# Mutating a nanobody against a GyrI-like protein

Our target is the GyrI-like small molecule binding domain-containing protein from the Terrabacteria group.

Its sequence is: MEFLTIEEGLCVQCMHIGPFDDEPGTIARMDQYLLENGYENDFSKERFHHEIYLSDARRVAPEKWRTVIRHPIK

Our starting nanobody, numbered sequentially along the chain, is: QVQLVESGGGLVQPGGSLRLSCAASGFSFIFASMTWVRQAPGKGPEWIATINYKDETFYDDSTKGRFTISRDNAKNTLYLQMTSLKPEDTALYYCAKGGPYSGPGSEDAFAYRGPGTQVTVSS

Every structure and outcome here comes from a predictive model, and none has been measured.

## Step 1: F31N

We begin in CDR1 with F31N, which is predicted to stabilize the complex. Asn31 rests against target Pro24, just as Phe31 does, so this spot seems not to need a large hydrophobic ring.

Around it, the binder readjusts. Phe27 trades a hydrogen bond to target Asp21 for packing against target Phe20, and Ser28 loses some packing. Binder Tyr53 reaches target His49, and binder Tyr101 gains a backbone hydrogen bond to target His50. This design becomes the running best.

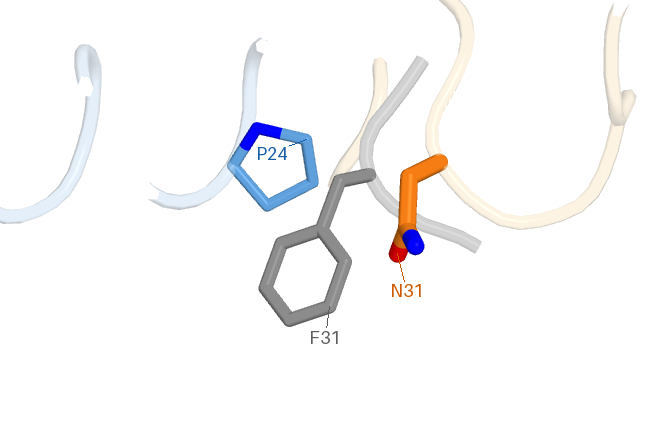
F31N beside target Pro24, with the old side chain in gray, the new one in orange and the target in blue. Throughout, dashed lines are the polar contacts of just the one model drawn; the description keeps to bonds found in a majority of the models.

## Step 2: S102G

Moving to CDR3, S102G is expected to reduce affinity sharply. Ser102 lies against target Glu51 and hydrogen-bonds to its backbone. Glycine has no side chain to do this with, and the model cannot place the variant reliably.

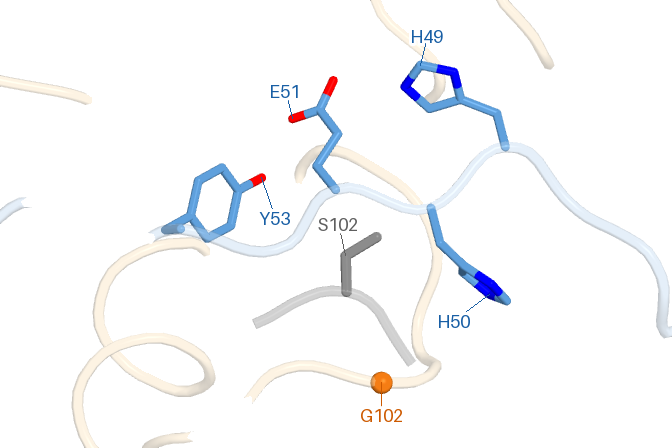
S102G overlaid on the earlier pose, near target His49, His50, Glu51 and Tyr53.

## Step 3: N52L

In CDR2, N52L is predicted to destabilize the complex severely. Asn52 only grazes target Phe43, yet with leucine no dependable binding mode emerges. So light a contact does not explain the loss; perhaps asparagine helps shape its own loop.

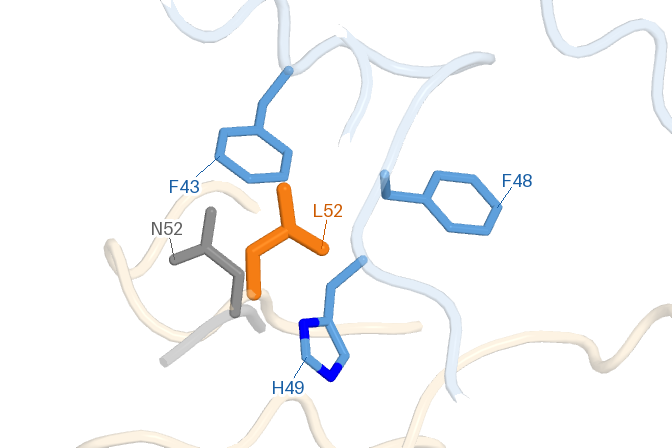
N52L with target Phe43, Phe48 and His49.

## Step 4: Y53L

Next door, Y53L is expected to reduce affinity greatly. The binder's Tyr53 nestles among target Ile27, Phe43, His49 and His71, whereas the leucine variant has no clear placement. A smaller, branched side chain probably cannot cover this patch as a flat ring does.

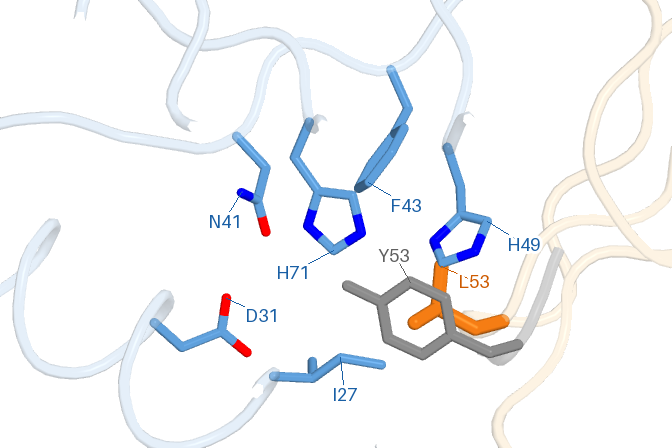
Y53L facing target Ile27, Phe43, His49 and His71.

## Step 5: S28D and K97S

Together, S28D in CDR1 and K97S in CDR3 are predicted to destabilize the complex badly. Ser28 makes a backbone hydrogen bond to target Asp21, while Lys97 touches target Phe20 and forms salt bridges with target Glu23 and Glu51.

With both replaced, the pose is uncertain. Adding a negative charge and removing a positive one could each hurt beside these acidic residues, but we cannot separate their effects.

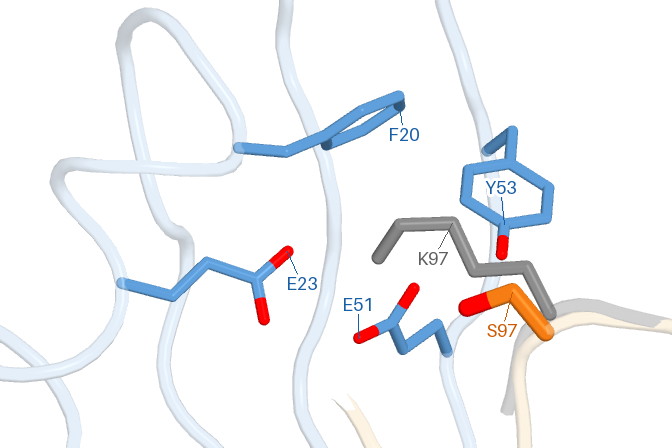
K97S overlaid on the earlier pose, with target Phe20, Glu23, Glu51 and Tyr53.

## Step 6: S102Y

Back in CDR3, S102Y is expected to reduce affinity by a wide margin. Serine's hydrogen bond to target Glu51 is made at close quarters, and tyrosine likely holds its hydroxyl too far out to substitute. The model finds no convincing pose.

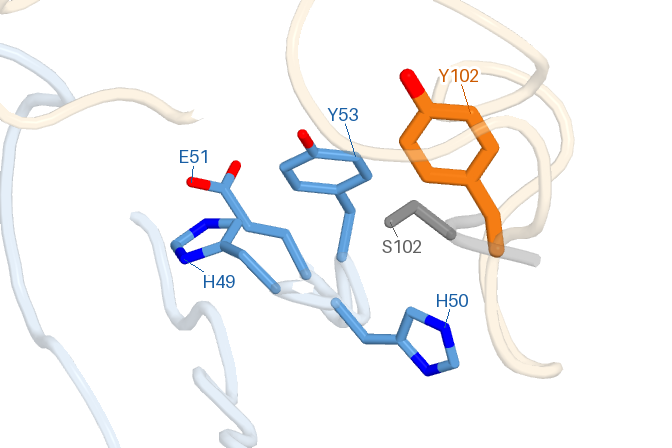
S102Y near target His49, His50, Glu51 and Tyr53.

## Step 7: F29V and Y101G

Pairing F29V in CDR1 with Y101G in CDR3 is expected to enhance affinity. Position 29 has no persistent target contact before or after. Tyr101 lies against target Leu4, Ile6 and His50, with a backbone hydrogen bond to that histidine, and glycine gives all this up.

Elsewhere, binder Val2 gains contact with target Trp65, binder Phe58 meets target Phe48, and binder Lys97 adds a backbone hydrogen bond to target Tyr53. A more flexible CDR3 may settle better, though neither mutation can take the credit alone. Both are carried forward.

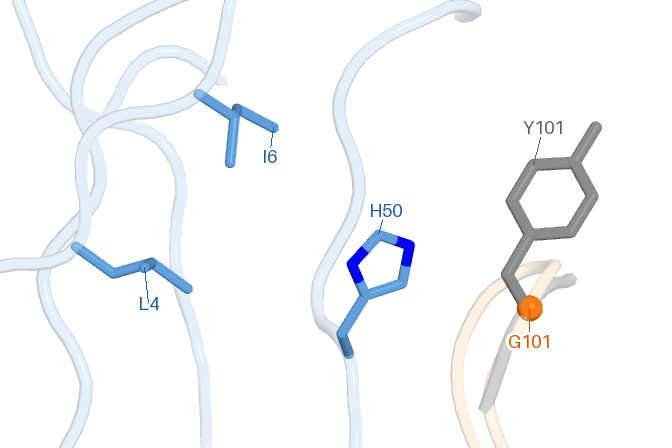
Y101G with target Leu4, Ile6 and His50.

## Step 8: T50V

T50V, in CDR2, is predicted to stabilize the complex. Both threonine and valine sit against target Phe48, but valine offers a methyl in place of a hydroxyl, plausibly a better match for a nonpolar ring. Although binder Phe58 loses its contact with that ring, Val50 joins the running best.

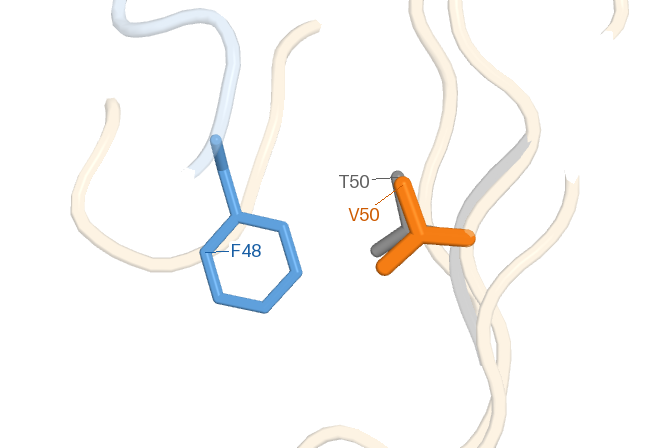
T50V beside target Phe48.

## Step 9: S102G

On this updated background, S102G is expected to reduce affinity steeply. Serine's bond to target Glu51 disappears, the binder shifts, and Gly102 merely brushes target Ile6 and His50.

The damage spreads along the loop: binder Gly103 loses its backbone pairing with target Glu51 and Tyr53, as does binder Gly105 with target Tyr53. This suggests that serine holds the whole stretch in register.

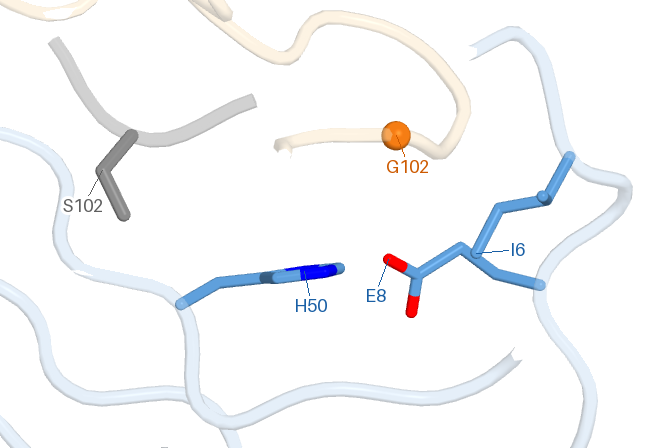
S102G near target Ile6, Glu8 and His50, with the old binder overlaid on the new pose.

## Step 10: S102R

At the same position, S102R is predicted to destabilize the complex strongly. In place of serine's hold on target Glu51, we get a positive charge near target Arg47, where repulsion is likely. Binder Gly103 and Gly105 lose their backbone pairing, and gains such as a hydrogen bond from binder Tyr112 to target Ala57 do not compensate.

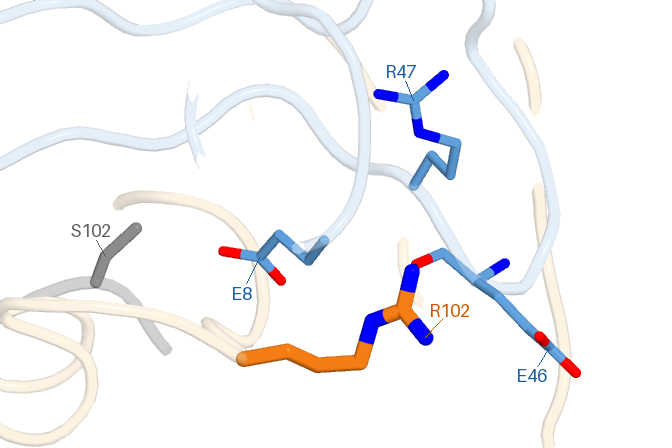
S102R near target Glu8, Glu46 and Arg47, with the old binder overlaid on the new pose.

## Step 11: S102L

The hydrophobic mutation S102L is expected to reduce affinity greatly. Leucine's side chain cannot hydrogen-bond to target Glu51 and ends up against target Glu8 instead. Binder Gly103 comes unpaired, and binder Lys97 loses its backbone hydrogen bond to target Tyr53.

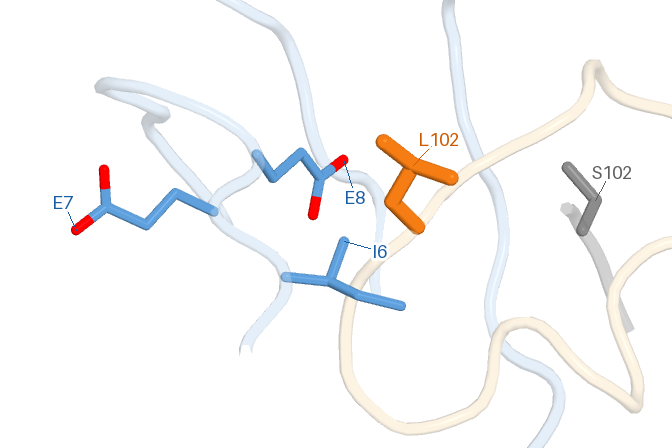
S102L near target Ile6, Glu7 and Glu8, with the old binder overlaid on the new pose.

## Step 12: G105L and S106P

Further along CDR3, G105L with S106P is predicted to destabilize the complex severely. Leu105 keeps glycine's backbone bond to target Tyr53 and adds contact with target Ile52. Pro106, however, loses serine's hydrogen bond to the backbone of target Leu54. That loss, proline's rigidity or leucine's bulk could be responsible.

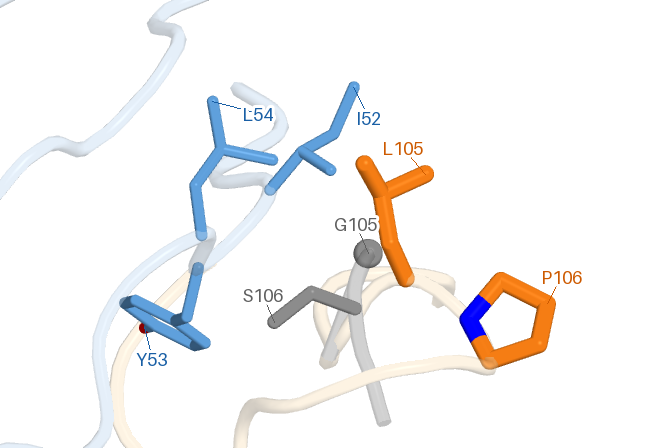
G105L and S106P alongside target Ile52, Tyr53 and Leu54.

## Step 13: F110Y

F110Y adds a hydroxyl in CDR3 and is expected to reduce affinity sharply. Phe110 leans on target Arg58, while tyrosine finds no lasting partner. Binder Gly105 and Ser106 also lose their hydrogen bonds, and binder Ala109 leaves target Tyr53. Perhaps the loop must rearrange to accommodate the hydroxyl.

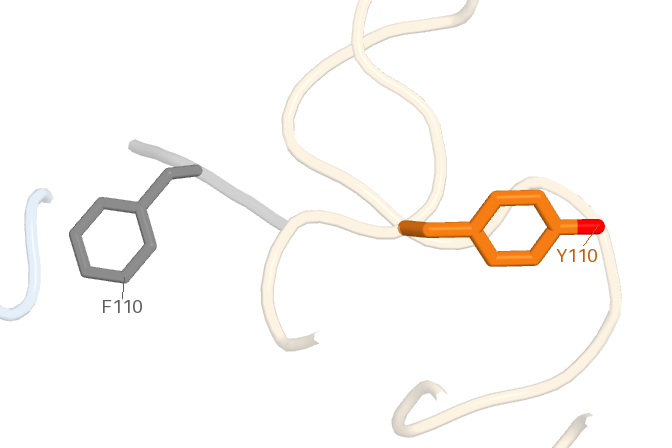
F110Y with the old binder overlaid on the new pose and no target residue close enough to draw.

## Step 14: P104Y and G105F

The aromatic CDR3 pair P104Y and G105F is predicted to destabilize the complex greatly. Tyr104 presses on target Tyr53, which proline only skims, and Phe105 meets target Ile52.

But position 105 loses its backbone bond to target Tyr53, binder Ser106 lets go of target Leu54, and binder Ala109 loses its packing. Added bulk seems a poor trade for the loop's close fit.

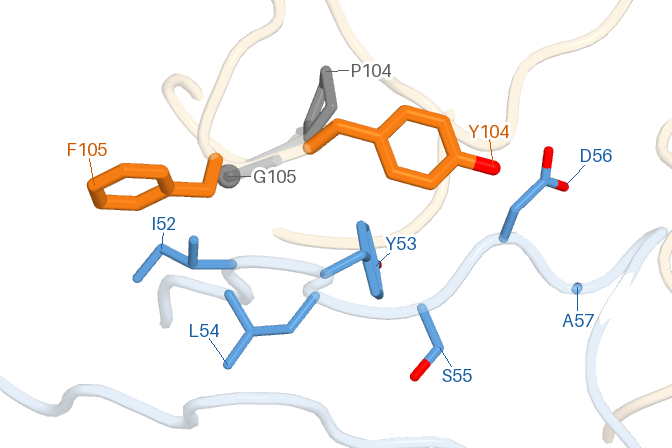
P104Y and G105F along the target stretch from Ile52 to Ala57.

## Step 15: S102Y and A109M

Combining S102Y and A109M in CDR3 is expected to reduce affinity drastically. The binder moves, and Tyr102 exchanges serine's bond to target Glu51 for glancing contacts with target Arg47, His50 and Arg70. Met109 loses alanine's contacts with target Tyr53 and Leu54, and binder Gly103 and Gly105 come unpaired. Since S102Y alone fares badly in step 6, methionine's share is unclear.

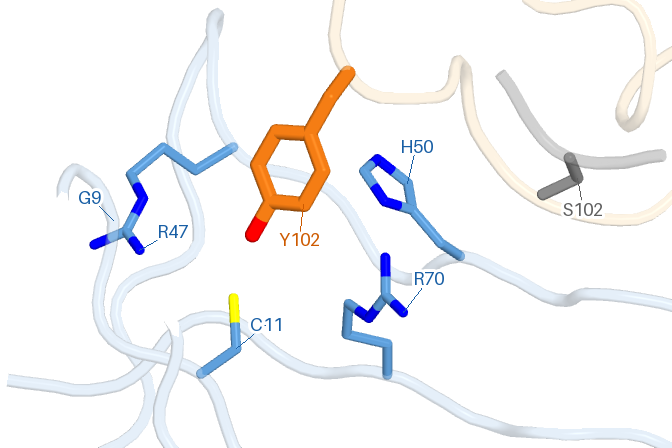
S102Y near target Arg47, His50 and Arg70, with the old binder overlaid on the new pose.

## Step 16: S102I

The branched replacement S102I is predicted to destabilize the complex strongly. Like leucine, isoleucine leaves target Glu51 for target Glu8, and binder Lys97 and Gly103 lose backbone hydrogen bonds. Our replacements suggest that this site needs both small size and a hydrogen-bonding side chain.

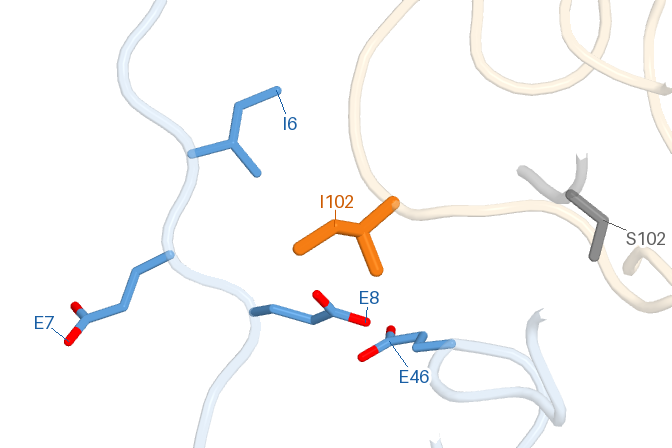
S102I near target Ile6, Glu7, Glu8 and Glu46, with the old binder overlaid on the new pose.

## Step 17: Y112I

Y112I, at the end of CDR3, is expected to leave affinity essentially unchanged. Tyr112 contacts target Phe20, Tyr53 and Ala57, and isoleucine keeps the aromatic partners while losing the alanine. Hydrophobic contact seems sufficient here, but with no clear gain, the running best retains tyrosine.

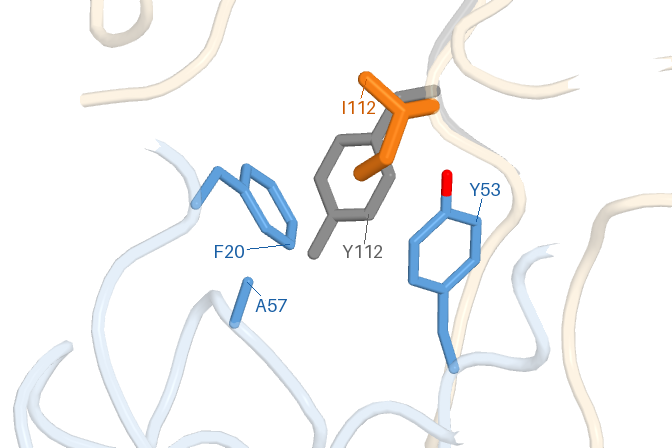
Y112I with target Phe20, Tyr53 and Ala57.

## Step 18: Y53W

In CDR2, Y53W is predicted to destabilize the complex. Tryptophan touches the same target residues as tyrosine: Ile27, Phe43, His49 and His71. Binder Phe58 regains target Phe48, but binder Lys54 loses its hydrogen bond to target Asn41. The larger ring may nudge the loop, though it costs less than leucine does in step 4. We keep tyrosine.

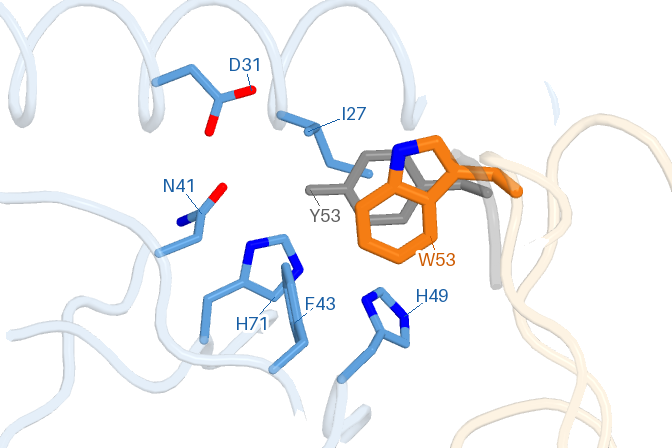
Y53W among target Ile27, Asn41, Phe43, His49 and His71.

## What this target wants from a binder

Our overall best design comes from step 8 and carries F29V, F31N, T50V and Y101G. Its complex is predicted to be far more stable than the starting one, and the model is confident of the interface.

Its sequence is: QVQLVESGGGLVQPGGSLRLSCAASGFSVINASMTWVRQAPGKGPEWIAVINYKDETFYDDSTKGRFTISRDNAKNTLYLQMTSLKPEDTALYYCAKGGPGSGPGSEDAFAYRGPGTQVTVSS

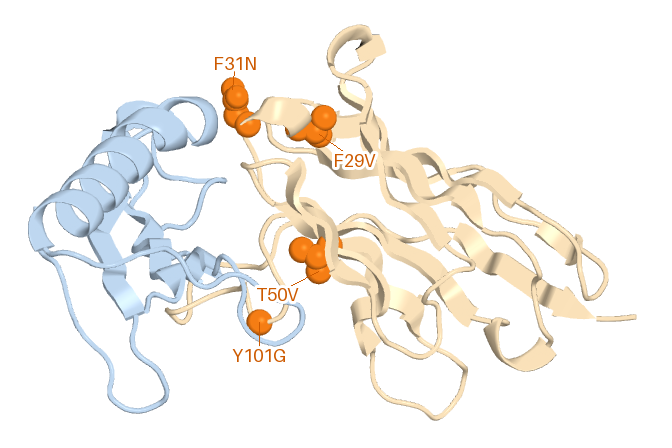
The whole final complex, with the target in pale blue, the binder in pale orange and the mutated side chains as orange spheres.

So what do the predictions favor? Above all, they favor a CDR3 lying closely along the target from His49 to Leu54, hydrogen-bonded through the backbones of binder Gly99, Pro100, Gly103 and Gly105. Small hydroxyl side chains at binder Ser102 and Ser106 bond to the target's backbone, and every replacement tried for Ser102 fares far worse. Binder Lys97 supplies a positive charge for target Glu23 and Glu51.

Around that loop, they favor well-fitted hydrophobic side chains on the binder: tyrosine at 53, valine at 50 against target Phe48, and phenylalanine at 110 against target Arg58. Position 112 accepts tyrosine or isoleucine, while 31 does better with asparagine than phenylalanine. The framework also takes part, with Trp47 and Asp61 meeting target Lys45, though no step tests them.

The predictions argue against resizing binder Tyr53, putting leucine at 52 or adding a hydroxyl at 110. Less directly, because the evidence comes from paired mutations, they warn against crowding or stiffening positions 104 to 106 and making the binder more negative near the target's acidic patch. On this target, new side-chain packing is not predicted to repay the loss of CDR3's backbone pairing.